Nanobody substitutions against the PH domain-containing protein DDB_G0287875

The binder covers a surface made mostly of β-strands on DDB_G0287875, a PH domain-containing protein from Dictyostelium discoideum. Arginines and lysines are plentiful there, interspersed with tyrosines, aliphatic side chains and a few acidic residues.

Target sequence: SKGKSGWLLRKRPGRYDKLYSVSKADKYLRLYENEDTDNDPLYELSLENSIIELKQDLHLQLTLGNSERYIFTHESESEIVSWAQELQATMN

Starting nanobody: AVQLQASGGGFVQPGGSLRLSCAASGFLFINEEMGWFRQAPGKEREFVSDIDAIGVSIDYADSVKGRFTISRDNSKNTVYLQMNSLRAEDTATYYCARYEWRDDAFDIWGQGTQVTVSS

This is the structural model for those sequences.
């Protein structure tokens, strides 16, 4: 199917929040408290006009069209790279 | 120049309330996560609360949970701290600050505003 689902670590002061992340063809990245996606997401991020950058230490920086900025990572290097590729592909 | 200007402190009786404001200038406020800290005489600066750019992810120090509420108005480039049920131990200089994720630290600090809780 088109899209990607999985856990991402979102950087916060002094911690990472583990968020269940879902990207679909509608060009939104939705971040959930857990895998129960029938609940409302905590964040619903429009990827239109966004910028995705893989920064040092394999942190993915997502800057939305409205300038909001989100920093993600993952324990697996291949997984964070895969997320960067997926989100970039969704925006194209 | 980047500036954070905290205000709203004052003298209040125990059980009272105050609302602190922190006005930001010189940077894109909507892009930044913000925090409040406090420091009492003879003590180290301690965390009070933080808030992400859109107000969804919020933390409080255990000592203030249920009494303090952080919020932000991105149209006014301002973060707030509503302090209710104030106690003598809340007496401190309160500071607001901007978070820098690369350093996992707050890098820009406002001048403090004094809160004094005494009968």
């Amino acid at each position: 199917s088109k899209g990607k689902s999985g856990w991402l670590l979102r950087k916060r002061p002094g911690r990472y929040d583990k968020l269940y992340s879902v990207s679909k063809a509608d060009k939104y990245l939705r971040l959930y408290e857990n895998e129960d996606t029938d609940n409302d997401p905590l964040y619903e991020l429009s990827l239109e006009n966004s910028i995705i950058e893989l920064k040092q230490d394999l942190h993915l920086q997502l800057t939305l069209g409205n300038s909001e900025r989100y920093i993600f990572t993952h324990e697996s290097e291949s997984e964070i790279v895969s997320w960067a590729q997926e989100l970039q592909a969704t925006m194209n | 120049a980047v500036q954070l200007q905290a205000s709203g402190g004052g003298f209040v009786q125990p059980g009272g309330s105050l609302r602190l404001s922190c006005a930001a200038s010189g940077f894109l406020f909507i892009n930044e996560e913000m925090g409040w800290f406090r420091q009492a005489p003879g003590k180290e600066r301690e965390f009070v609360s933080d808030i992400d750019a859109i107000g969804v992810s919020i933390d409080y120090a255990d000592s203030v949970k249920g009494r303090f509420t952080i919020s932000r108005d991105n149209s006014k480039n301002t973060v707030y701290l509503q302090m209710n049920s104030l106690r003598a131990e809340d007496t401190a200089t309160y500071y607001c600050a901007r978070y820098e994720w690369r350093d996992d630290a707050f890098d820009i600090w406002g001048q403090g505003t004094q809160v004094t809780v005494s009968s």

Numbering runs sequentially along each chain, without an antibody scheme. Every structure and binding outcome here is computed rather than measured. Each mutant derives from the current lead, initially the starting nanobody.

1. The D52->Q mutant, in CDR2, is built from the starting nanobody and is predicted to be by far the weaker binder. D52 forms a salt bridge with target R10 and a hydrogen bond with target Y43. With glutamine, the nanobody has no reliable placement on the target. An amide can still hydrogen-bond but carries no charge, which suggests that the short, charged side chain matters here. D52 stays.

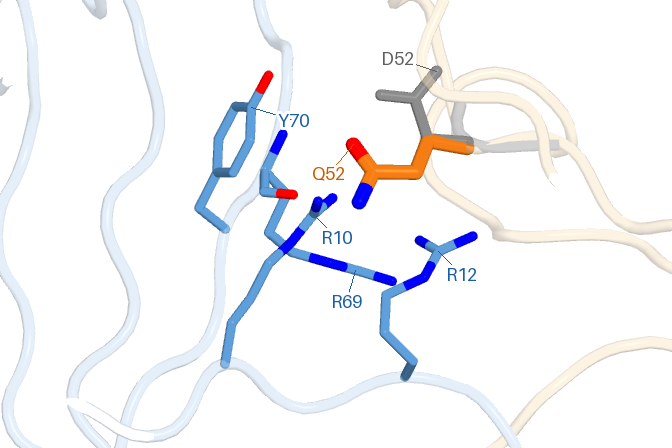
D52->Q, with the previous binder overlaid on the new pose, showing the old side chain in gray, the new one in orange and target R10, R12, R69 and Y70 in blue. In every panel, a dashed line is a polar contact in that particular model; a bond that most other predictions lack is treated as absent in the text.

2. What W101->Q in CDR3 does to predicted binding is leave it about as it is. The tryptophan lies against target H59 and I71, whereas glutamine rests on target R69. Elsewhere, binder N31 gains contacts with target N66 and E68, and binder E32 loses its salt bridge to R69, among other shifts. These gains and losses may offset one another. The current lead keeps W101.

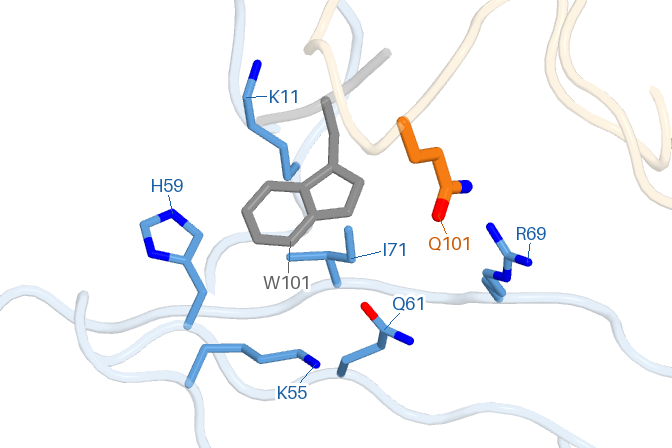
W101->Q with target K11, K55, H59, Q61, R69 and I71.

3. If the current lead takes A53->S in CDR2, it is expected to bind more strongly. Alanine has no persistent target contact, and serine only grazes target Y70. A small hydroxyl may suit this polar neighborhood, but so faint a contact does not explain the gain. This mutant becomes the current lead.

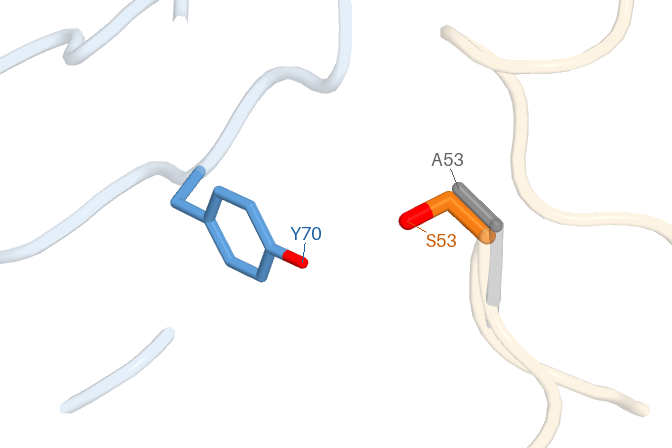
A53->S with target Y70.

4. The binder with E33->K in CDR1 is predicted to underperform the current lead by a wide margin. E33 forms salt bridges with target R10 and R12, while the lysine mutant yields no dependable bound arrangement. Placing a positive charge beside two arginines plausibly turns attraction into repulsion. The substitution is dropped.

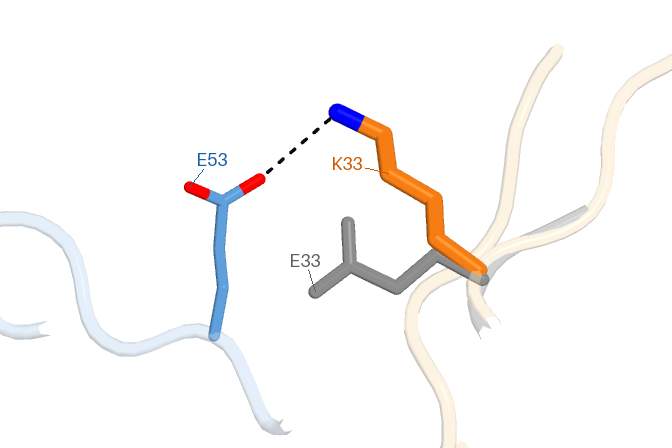
E33->K, with the previous binder overlaid on the new pose and target E53 drawn.

5. The S57->E mutant, in CDR2, binds the target far worse in the prediction. S57 hydrogen-bonds to target R12, R15 and D17, and its backbone also bonds to R12. Glutamate still lies against R12 and gains a salt bridge to R15, but it loses those hydrogen bonds and brings its negative charge close to D17. The new ion pair apparently cannot pay for this, even on a largely basic surface. S57 stays.

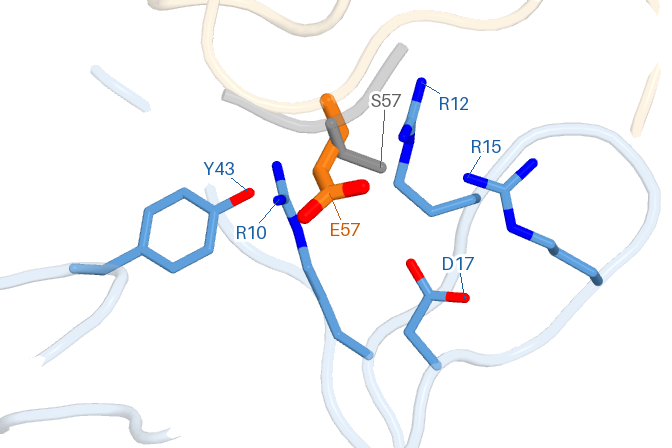
S57->E with target R10, R12, R15, D17 and Y43.

6. Computed binding strength for the E33->Q mutant, in CDR1, is higher than for the current lead. The salt bridges to target R10 and R12 give way to hydrogen bonds with R12 and the backbone of target K11. Binder D59 gains a salt bridge to R12, while binder D52 and V56 settle against target R10 and L42, respectively. Unlike a carboxylate, the amide can both donate and accept hydrogen bonds, and it may fit better while nearby acids satisfy the arginines. Q33 is carried forward with S53.

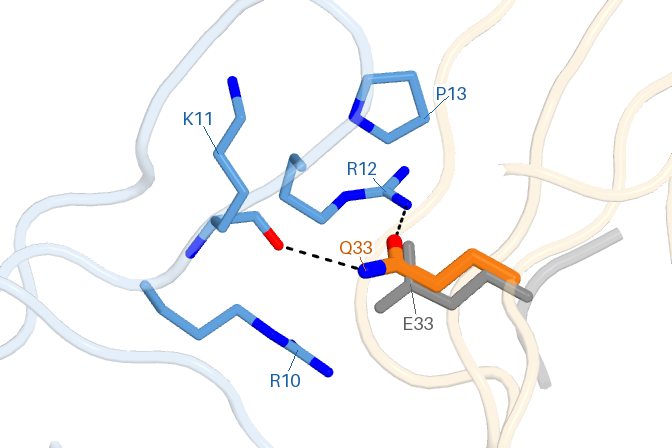
E33->Q with target R10, K11, R12 and P13.

7. The E32->W mutant, in CDR1, is built from the current lead and is modelled as the stronger binder. Glutamate forms a salt bridge with target R69, which tryptophan only brushes. Binder N31 gains a hydrogen bond to the backbone of target S67, and binder R102 no longer sits near the like-charged R69. Any benefit may therefore come from loop adjustments more than from direct contact by the ring. W32 joins the current lead.

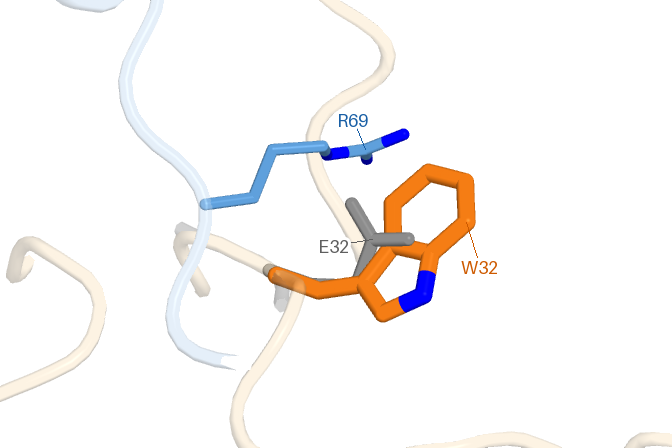
E32->W with target R69.

8. What I51->W in CDR2 does to predicted binding is weaken it greatly. Isoleucine makes only glancing contact with target R12, and tryptophan makes no lasting target contact. Binder Q33 loses its hydrogen bond to R12, and binder L28 and N31 lose their contacts with target S67. Binder D52 gains a salt bridge to R12 but also approaches the like-charged target D17. The bulky ring probably displaces neighboring loop residues. I51 stays.

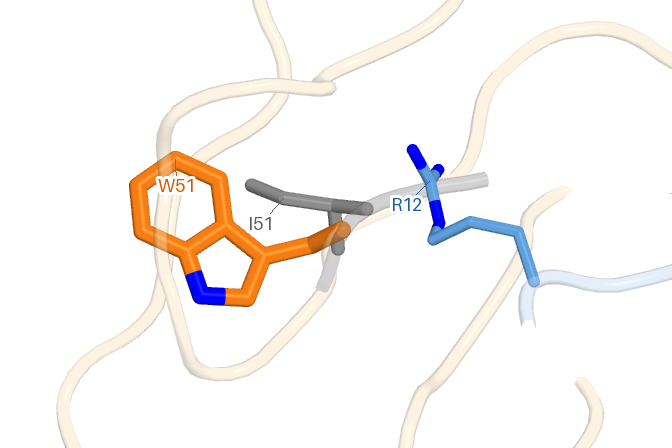
I51->W with target R12.

9. If the current lead takes N31->G in CDR1, it is expected to bind much less strongly. Asparagine hydrogen-bonds to the backbone of target S67 and leans on target R69. With glycine, the complex cannot be modelled with confidence. Removing the side chain and loosening the backbone may both unsettle this loop. The substitution is not kept.

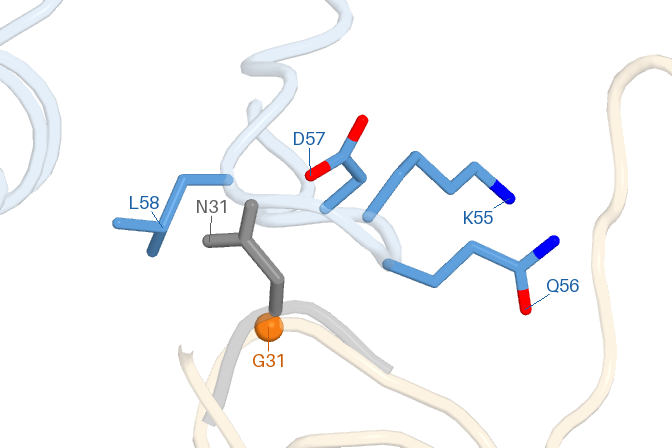
N31->G, with the previous binder overlaid on the new pose and target K55, Q56, D57 and L58 drawn.

10. The binder with N31->Q roughly matches the current lead in predicted binding. Glutamine preserves the contacts with target S67 and R69 and adds a hydrogen bond from its own backbone to R69. However, binder L28 loses contact with S67, and binder R102 moves near the positive charge of R69. These shifts may cancel the extra bond. The current lead is unchanged.

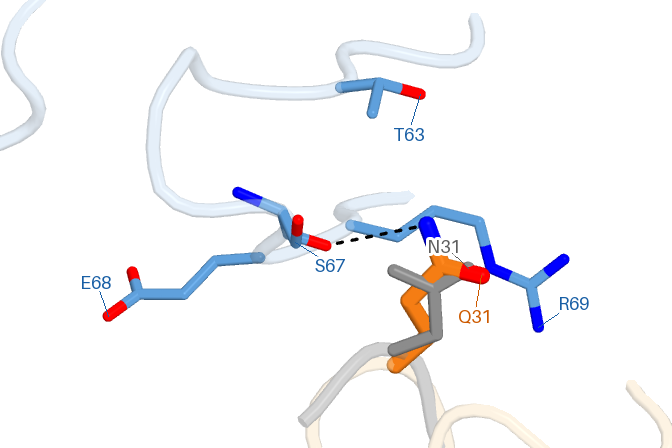
N31->Q with target T63, S67, E68 and R69.

11. The N31->S mutant binds the target slightly better in the prediction. Serine no longer leans on target R69 but hydrogen-bonds to it through its own backbone, and it keeps the bond to the backbone of target S67. Glutamine makes these bonds too, so serine's small advantage may lie in making them without disturbing binder L28 or R102. S31 is carried forward.

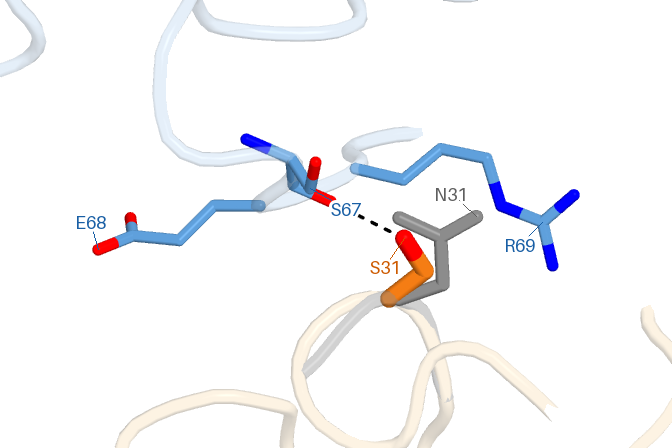
N31->S with target S67, E68 and R69.

12. Computed binding strength for the W32->E mutant seems level with that of the current lead. This reversal replaces a marginal touch on target R69 with the original salt bridge. Binder D52 and R102 gain packing against target Y43 and K55, respectively, while binder L28 parts from target S67. The advantage of tryptophan in mutant 7 does not recur with S31 present, so it may depend on the neighboring residue. Neither comparison favors the salt bridge, and W32 stays.

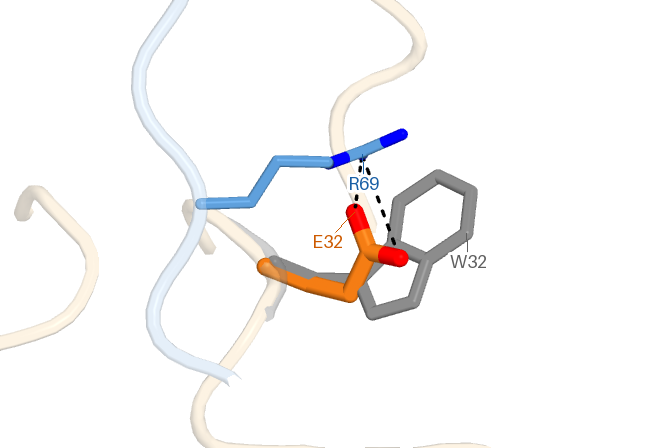
W32->E with target R69.

13. The S57->Y mutant, in CDR2, is built from the current lead and is predicted to be much the weaker binder. Serine's hydrogen bonds to target R12, R15 and D17 give way to a complex with no trustworthy geometry. Tyrosine also has a hydroxyl, but holds it far out on a large ring. Together with the glutamate result, this suggests that the site needs a small polar side chain. S57 is retained.

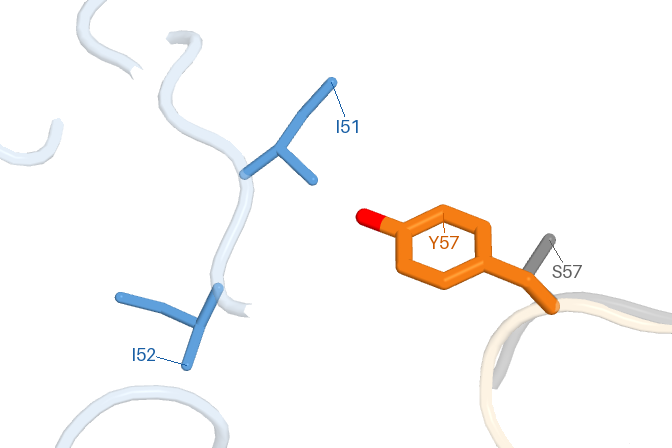
S57->Y, with the previous binder overlaid on the new pose and target I51 and I52 drawn.

14. What Q33->W in CDR1 does to modelled binding is leave it essentially unchanged. Glutamine's hydrogen bonds to target K11 and R12 are replaced by packing against target R10, R12 and P13, a plausible setting for a flat aromatic ring. Binder S57 and Y99 gain hydrogen bonds, while binder D50 and D52 lose some packing. The position appears to accept two quite different neutral side chains. Q33 stays.

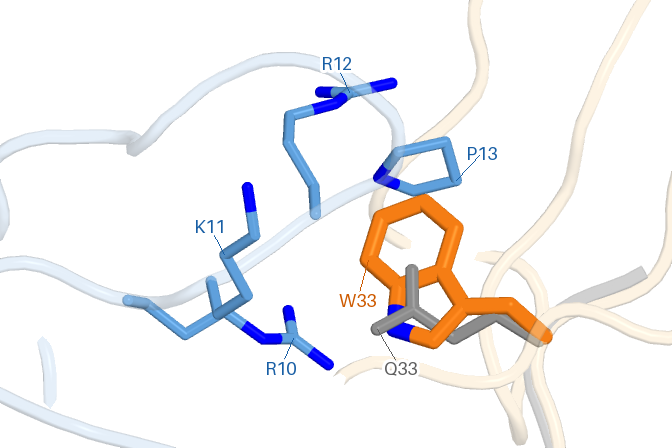
Q33->W with target R10, K11, R12 and P13.

The best design overall is mutant 11, which carries N31->S/E32->W/E33->Q/A53->S. It is predicted to bind far better than the starting nanobody, and its interface is modelled with confidence.

Final sequence: AVQLQASGGGFVQPGGSLRLSCAASGFLFISWQMGWFRQAPGKEREFVSDIDSIGVSIDYADSVKGRFTISRDNSKNTVYLQMNSLRAEDTATYYCARYEWRDDAFDIWGQGTQVTVSS

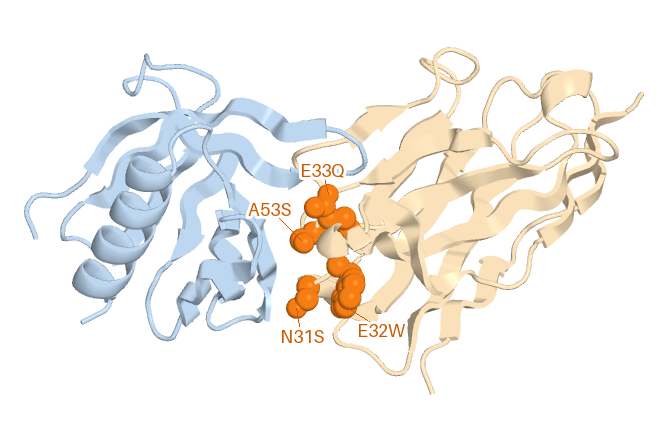
The final complex, with the target in pale blue, the binder in pale orange and the side chains that differ from the start as orange spheres.

The predictions favor a binder that meets target R10, R12 and R15 with acidic and small polar residues in CDR2. Binder D52 and S57 are sensitive to every replacement tried, and binder D50 and D59 add salt bridges, though neither is varied. In CDR1, position 33 does best with a neutral side chain, either hydrogen-bonding glutamine or packing tryptophan. Position 31 favors a polar residue that reaches the backbone of target S67, with serine slightly ahead. Serine is also preferred to alanine at binder position 53, for unclear reasons.

Binder positions 32 and 101 are more permissive, and a salt bridge from position 32 to target R69 appears dispensable. In CDR3, Y99 and F106 cover target P13 and D104 pairs with target K11, all untested by substitution. On the binder, the predictions argue against replacing the acid at 52 with glutamine, and against lysine at 33, glycine at 31, a bulky ring at 51, and a large or acidic side chain at 57.